# Mutating a minibinder against a YbjN domain-containing protein

The target is a YbjN domain-containing protein from Corynebacterium.

Target sequence: MGLFGKKKPTLREASVESIGEALSSLGLSCSQLSTGGLLTKVNGVPIYIVDQDTNIGIGGMIQARQPKAEDLNWISDFNNRALWPVVFRVDQETASVIHAEHRIIKGVAYSEAQLRDEAELGVLIVADTLLRYSEEHPQ

Starting binder sequence: NAFLKDLLELAKKGIEEGDPDLADAAFTLFIYKAIEDGPQESADLVKEVKKIVDENSDKPEAEQYKIAYEANKEQIDDLLEILKQ

Computed backbone of the complex, before any changes:
């Protein structure tokens, strides 16, 4: 019996499966990756959902559109204003990417409603962040 | 590079089954992930895709990547064989 005699919600850990079920309950269609992850698209932004051992990563990328110094300033300003998602830049010889990722801790039990909220938050803030970057820095 | 192989396979499936949203999501993520930490064998494809995307900057981004995919079908199939090994 739970506190105050109320019915306790069913609790489960965050996983690719439980996040995918949560997104499906919100009407979002996901495709299965053979390695166990999911792929979807939110507001035109491709989003992956993958198991990263300690967390579930919900993320996306876009090709970097500015010199490194300007993108690092944008990322710094973003981090001063927002707790989520994690945003970073990766540089390679031929190109660079801006990567945004929301991370959901696996070692905590969640209700069904909490998983829906975390999953929805994750896909929306990653998509919004990458759309803002794209809109502010047109090709 | 199991993730890269999966993304490229899904992109091909999306093209073959006429699912443009799947094709777009999978291929663009494949290219971005290949840029981020892809193997050397993907470098020529990434360079060619970037060239085509830049040449079509007047079009929506999804259309840019669709054009790039279609222009490189043979190279993509060759890369998939390499990634399976």
């Amino acid at each position: 019996m739970g506190l105050f005699g109320k019915k306790k919600p069913t609790l489960r850990e965050a996983s690719v499966e439980s996040i995918g079920e949560a997104l499906s309950s919100l009407g979002l269609s996901c495709s299965q990756l053979s390695t166990g992850g999911l792929l979807t698209k939110v507001n035109g932004v491709p989003i992956y959902i993958v198991d990263q051992d300690t967390n579930i990563g919900i993320g996306g990328m876009i090709q970097a559109r500015q010199p490194k110094a300007e993108d690092l300033n944008w990322i710094s300003d973003f981090n001063n204003r927002a707790l989520w998602p994690v945003v970073f830049r990766v540089d390679q010889e031929t190109a660079s990417v801006i990567h945004a990722e929301h991370r959901i801790i696996k070692g905590v039990a969640y209700s069904e409603a909490q998983l829906r909220d975390e999953a929805e938050l994750g896909v929306l803030i990653v998509a919004d962040t990458l759309l803002r970057y794209s809109e502010e820095h047109p090709q | 590079n199991a993730f890269l192989k999966d993304l490229l396979e899904l992109a091909k499936k999306g093209i073959e089954e006429g699912d443009p949203d799947l094709a777009d999501a999978a291929f663009t993520l494949f290219i971005y992930k290949a840029i981020e930490d892809g193997p050397q064998e993907s470098a020529d494809l990434v360079k060619e895709v970037k060239k085509i995307v830049d040449e079509n900057s007047d079009k929506p981004e999804a259309e840019q990547y669709k054009i790039a995919y279609e222009a490189n079908k043979e190279q993509i199939d060759d890369l998939l064989e390499i990634l399976k090994q």

All structures and binding outcomes here are computed predictions, and none has been measured.

## 1. Asp6 to Thr and Ala25 to Ile

Mutating binder Asp6 to Thr and Ala25 to Ile gives a far poorer predicted binder than the starting design, our first reference. Asp6, on helix 1, lies against target Leu33 and hydrogen-bonds to target Ser34 and Thr35. Ala25, on helix 2, fits against target Leu39 and Pro46. The variant cannot be placed reliably on the target. Threonine may be a poor substitute for the carboxylate, or isoleucine too bulky, but the two effects cannot be separated.

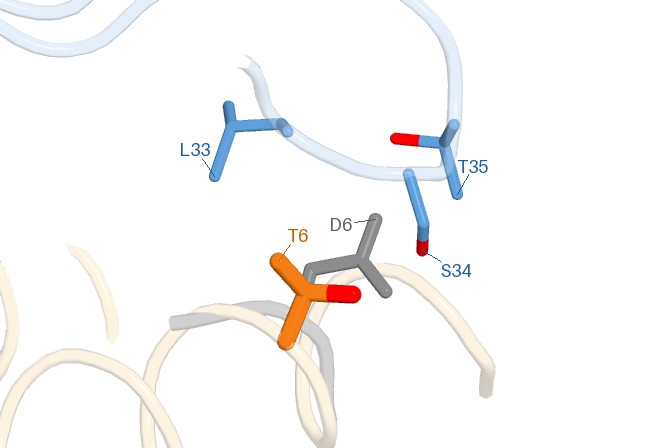
Asp6 to Thr, overlaid on the reference pose near target Leu33, Ser34 and Thr35, with the old side chain gray, the new one orange and target residues blue. Dashes in these pictures mark polar contacts in a single prediction; only those that persist from model to model count as bonds in the text.

## 2. Glu36 to Val

The modelled interface deteriorates when Glu36 is mutated to Val. This helix 2 glutamate rests against target Val90, Val97 and His99, hydrogen-bonds to that histidine, and makes a backbone hydrogen bond with target Gln92. With valine, the binding mode becomes uncertain. A short hydrocarbon side chain probably lacks both the reach and the hydrogen-bond acceptor that suit this site.

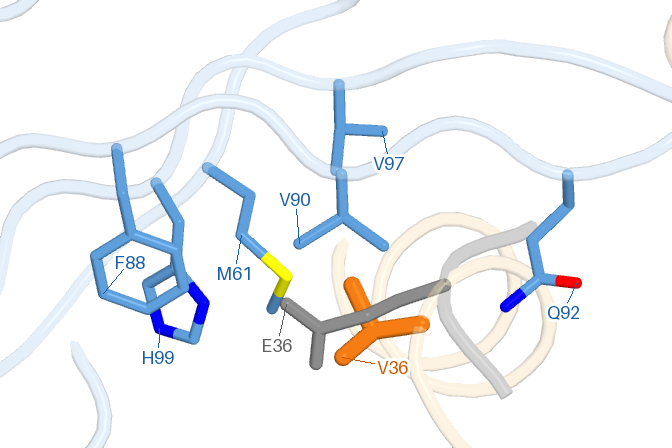
Glu36 to Val, near target Val90, Gln92, Val97 and His99.

## 3. Leu29 to Trp

Changing Leu29 to Trp makes a much poorer predicted binder. From the middle of helix 2, leucine meets a hydrophobic patch formed by target Leu39, Pro46 and Tyr48. The variant has no dependable placement. Tryptophan is also hydrophobic, so its large, rigid ring is the likely difficulty.

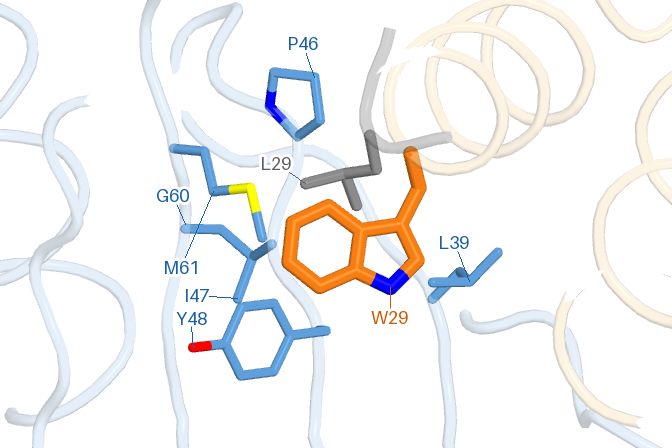
Leu29 to Trp, near target Leu39, Pro46, Tyr48 and Met61.

## 4. Glu74 to Lys

With Glu74 mutated to Lys, the modelled interface improves, and this variant becomes the reference. Position 74 is on helix 4, where neither side chain makes a lasting contact with the target. The charge reversal might alter the binder's overall electrostatics, but the contacts do not explain the gain.

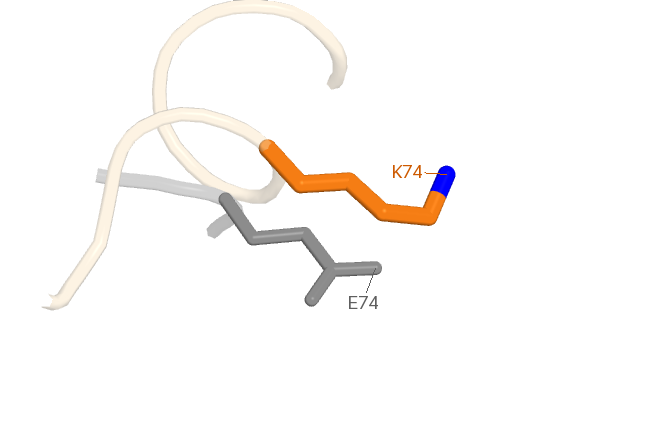
Glu74 to Lys, with no target residue near enough to draw.

## 5. Gly14 to Ala and Lys33 to Glu

The variant combining Gly14 to Ala with Lys33 to Glu is a better predicted binder, and both mutations join Lys74 in the reference. Position 14, on helix 1, has no persistent target contact, while position 33, on helix 2, only grazes target Met61 before and after. Elsewhere, binder Glu9 gains a hydrogen bond to target Ser34, and binder Leu22 settles against target Ser31. Alanine may steady the helix, and glutamate may offer a more suitable charge, but neither can take the credit alone.

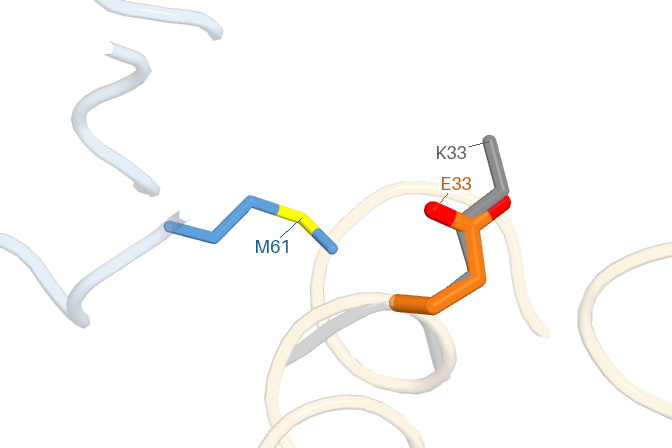
Lys33 to Glu, beside target Met61.

## 6. Glu41 to Asp

Shortening Glu41 to Asp yields a poorer predicted binder. Neither residue engages the target consistently from this helix 3 position. Aspartate keeps the charge and is generally less favorable within helices, but no contact accounts for the result.

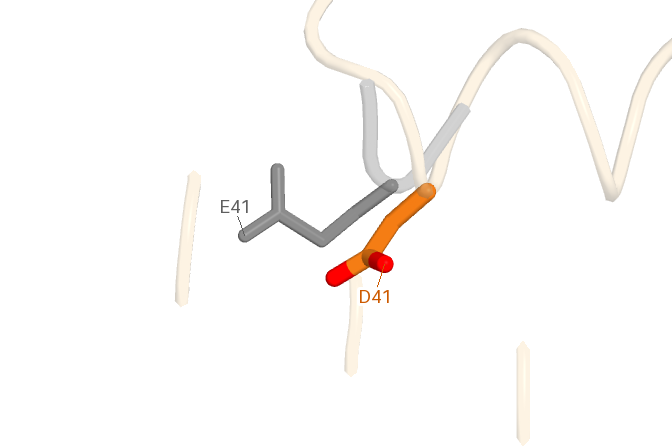
Glu41 to Asp, with no target residue in drawing range.

## 7. Glu16 to Lys

On mutating Glu16 to Lys, the modelled interface deteriorates. This helix 1 position has no stable target contact in either form, so the cause is unclear. The same substitution helped at position 74, which argues against a simple preference for a more positive binder.

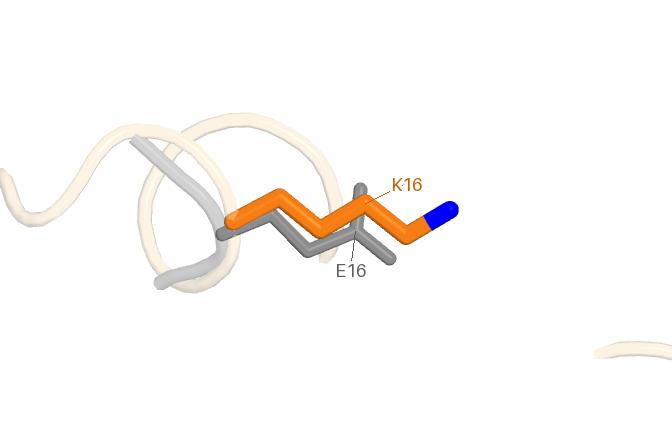
Glu16 to Lys, with no target residue close enough to show.

## 8. Ile52 to Lys

The Ile52 to Lys variant is a poorer predicted binder. Position 52, on helix 3, holds no steady contact with the target, yet contacts disappear elsewhere. Binder Ala25 parts from target Leu39, binder Glu36 parts from target Val97, and binder Lys50 loses its hydrogen bond to target Gln63. Replacing a hydrophobic residue with a charged one may disturb how the helices fit together.

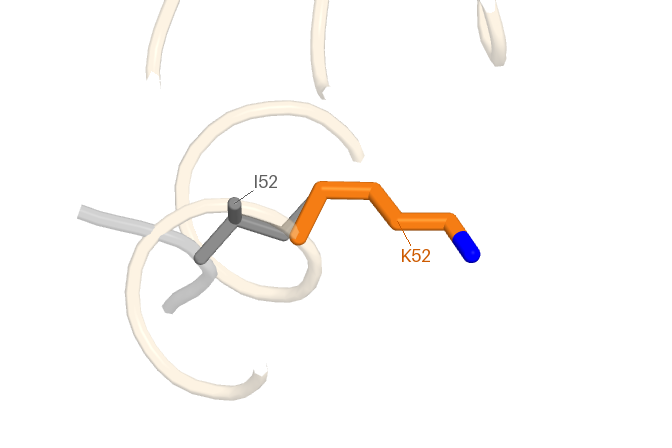
Ile52 to Lys, with no target residue near enough to draw.

## 9. Ala25 to Thr and Glu33 to Leu

When Ala25 to Thr is paired with Glu33 to Leu, the modelled interface deteriorates sharply. Thr25 still meets target Leu39 and Pro46, and binder Leu33 sits more fully against target Met61 than glutamate did. However, binder Asp6 no longer nestles against target Ser34, binder Glu9 loses its hydrogen bond to that serine, and binder Leu29 leaves target Leu39. The branched threonine may nudge helix 2 outward, or the lost negative charge may matter. Either way, a new local contact can accompany a poorer interface overall.

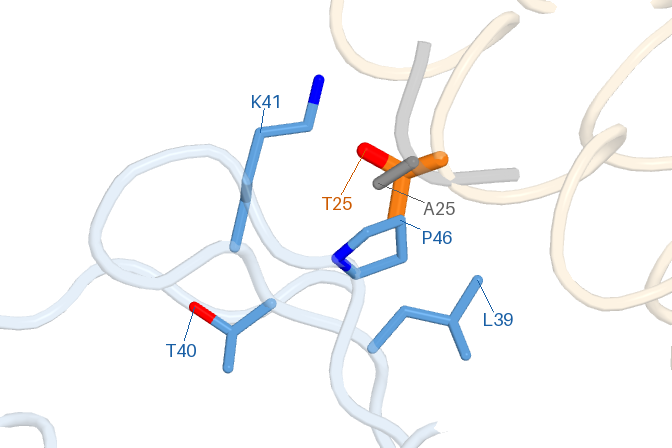
Ala25 to Thr, near target Leu39, Thr40, Lys41 and Pro46.

## 10. Tyr32 to Arg and Lys50 to Ser

Together, Tyr32 to Arg and Lys50 to Ser produce a much poorer predicted binder. In the reference, Tyr32 on helix 2 lies across target Met61, Ile62 and Gln63, and Lys50 on helix 3 hydrogen-bonds to the same glutamine. No trustworthy complex emerges for the variant. Arginine lacks the aromatic ring and serine lacks lysine's reach, so either could be responsible.

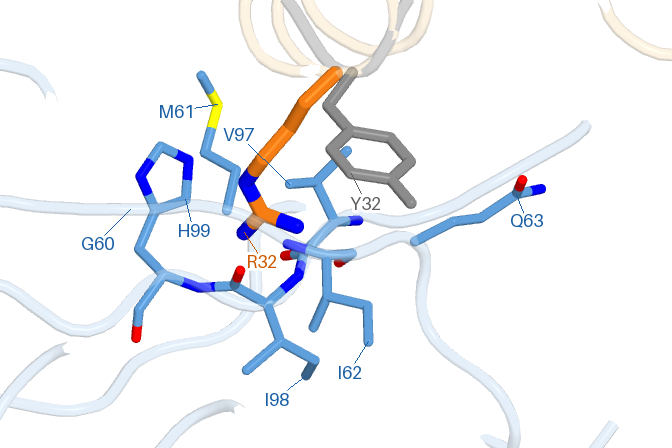
Tyr32 to Arg, overlaid on the reference pose near target Met61, Ile62 and Gln63.

## 11. Asp6 to Leu and Leu7 to His

With Asp6 to Leu and Leu7 to His, the modelled interface deteriorates greatly. The binder's position on the target is no longer well defined. A leucine side chain cannot reproduce the hydrogen bonds from Asp6 to target Ser34 and Thr35. Histidine, meanwhile, puts a polar ring where Leu7 brushed target Leu33 and Leu39. Both variants lacking Asp6 fare badly, which suggests that it matters, although each carries a second mutation.

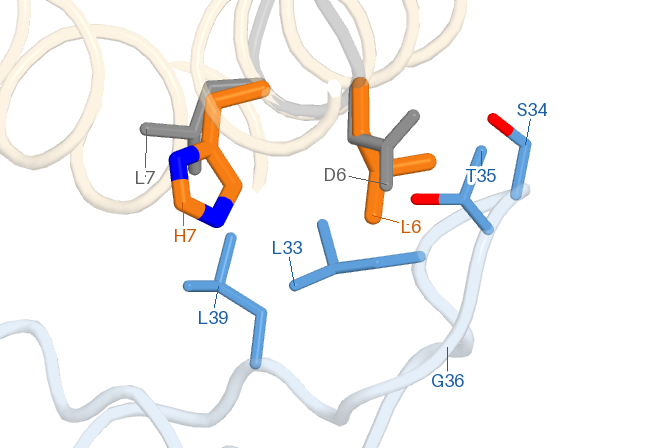
Asp6 to Leu and Leu7 to His, overlaid on the reference pose near target Leu33, Ser34, Thr35 and Leu39.

## 12. Glu33 to Arg

Mutating Glu33 to Arg results in a far poorer predicted binder. Both side chains only skim target Met61. Farther away, binder Asp6 stops resting against target Ser34, and binder Asp21 loses its salt bridge with target Lys41. This single mutation shows that position 33 matters despite its slight contact. Arginine's charge or size may shift the binder, though the local contacts do not reveal how.

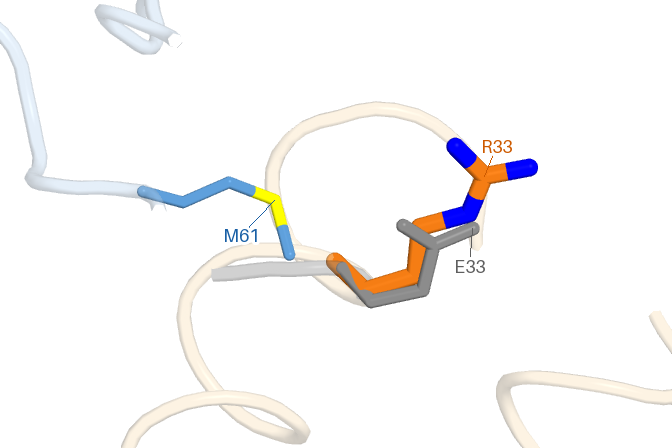
Glu33 to Arg, beside target Met61.

## 13. Glu33 to Lys and Glu36 to Lys

Two charge reversals, Glu33 to Lys and Glu36 to Lys, make the modelled interface deteriorate severely. The variant's docking is too uncertain to assign contacts. The first mutation restores the starting residue near target Met61. The second removes the carboxylate that hydrogen-bonds to target His99. The result fits a preference for glutamate at both positions, as variants 2 and 12 suggest, without showing which loss costs more.

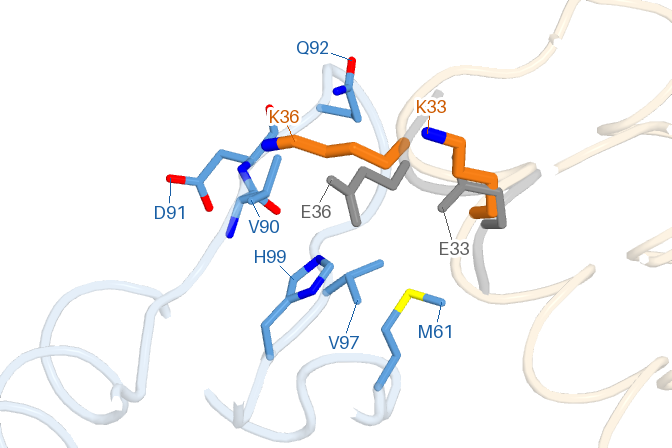
Glu33 to Lys and Glu36 to Lys, overlaid on the reference pose near target Met61, Val90, Gln92 and His99.

## 14. Leu22 to Tyr

The Leu22 to Tyr variant is a much poorer predicted binder. Leucine, early in helix 2, leans on target Ser31, whereas with tyrosine the binder finds no convincing position. There may be too little room here for a longer aromatic side chain.

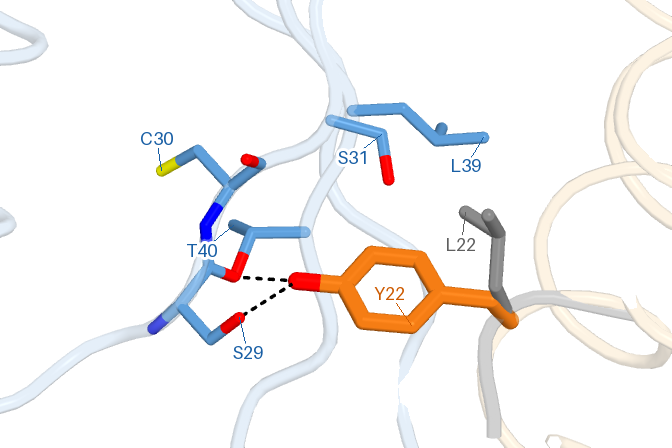
Leu22 to Tyr, near target Ser29, Cys30, Ser31 and Leu39.

## 15. Phe3 to Met

After changing Phe3 to Met, the modelled interface deteriorates markedly. Near the start of helix 1, phenylalanine covers target Leu33, Tyr48 and Val50. Methionine leaves the arrangement of the complex in doubt. Although hydrophobic, its flexible chain probably cannot replace a broad, flat ring on this patch.

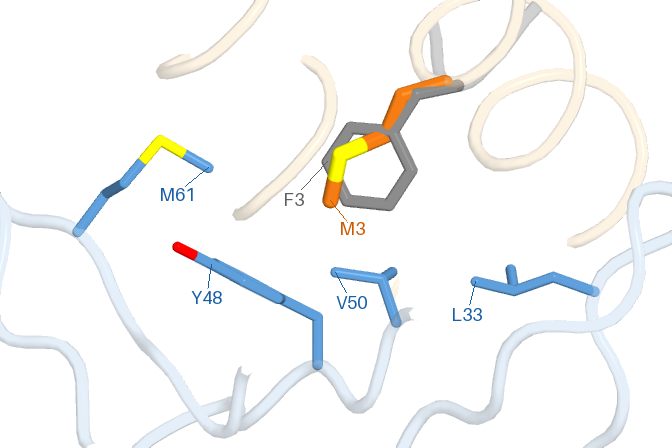
Phe3 to Met, near target Leu33, Tyr48, Val50 and Met61.

## 16. Pro39 to Asn

Mutating Pro39 to Asn gives a far better predicted binder, which becomes the reference. Neither residue makes a sustained target contact from this loop between helices 2 and 3. Next door, however, binder Gln40 gains a hydrogen bond to target Thr94, and binder Lys47 replaces Lys50 as the hydrogen-bond partner of target Gln63. Binder Leu10 also reaches target Ser31, while binder Leu29 gives up a contact with target Met61. Removing proline's backbone constraint may let helix 3 settle more favorably against the target.

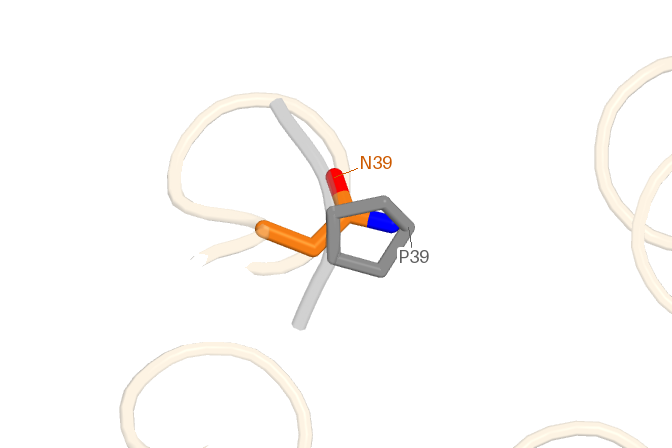
Pro39 to Asn, with the earlier binder overlaid on the new pose and no target residue near enough to draw.

## 17. Glu41 to Asp

In the reference containing Asn39, Glu41 to Asp leaves the modelled interface essentially unchanged, and the mutation is not kept. Again, neither side chain has a lasting target contact. The same mutation was unfavorable in variant 6, so its effect may depend on the neighboring loop.

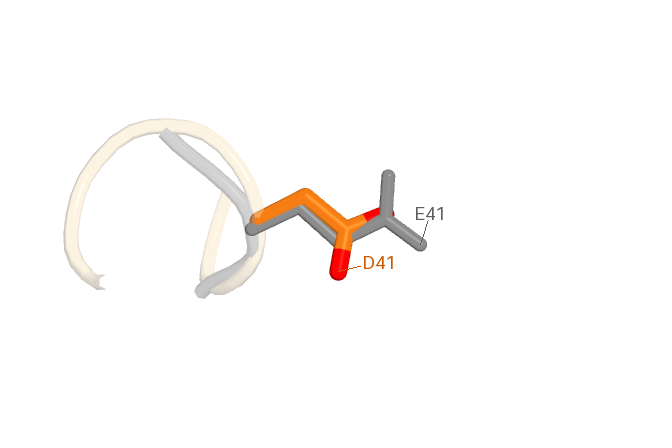
Glu41 to Asp, with no target residue close enough to show.

## What the predictions favor for this target

The best design is variant 16, a far better predicted binder than the start. It carries Gly14 to Ala, Lys33 to Glu, Pro39 to Asn and Glu74 to Lys.

Final binder sequence: NAFLKDLLELAKKAIEEGDPDLADAAFTLFIYEAIEDGNQESADLVKEVKKIVDENSDKPEAEQYKIAYEANKKQIDDLLEILKQ

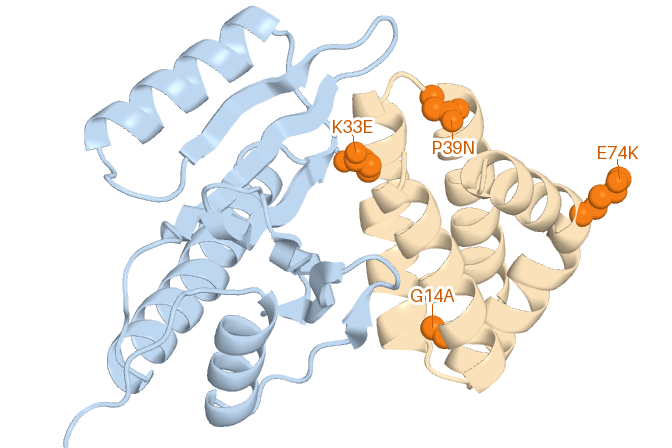
The final complex, with the target pale blue, the binder pale orange and side chains that differ from the start as orange spheres.

The predictions favor closely fitted hydrophobic side chains on helices 1 and 2, laid across the target's strands. These include an aromatic Phe3 against target Leu33 and Tyr48, a medium-sized Leu29 against target Leu39, Pro46 and Tyr48, and Leu22 beside target Ser31. A small Ala25 and an aromatic Tyr32 also seem preferred, though that evidence comes from double mutations.

Polar contacts surround this center. Binder Glu36 pairs with target His99, and binder Asp6 with target Ser34 and Thr35. Binder Asp21 and Asp24 form salt bridges with target Lys41, while binder Gln40 and Lys47 reach target Thr94 and Gln63, although no variant tests these four positions.

The predicted gains all come from positions with little or no direct contact, above all the loop after helix 2. The predictions therefore favor keeping Asn39 and the established contact face, while avoiding bulky aromatics at binder positions 22 and 29, loss of the ring at 3 or the carboxylate at 36, arginine at 33, and lysine at 16 or 52.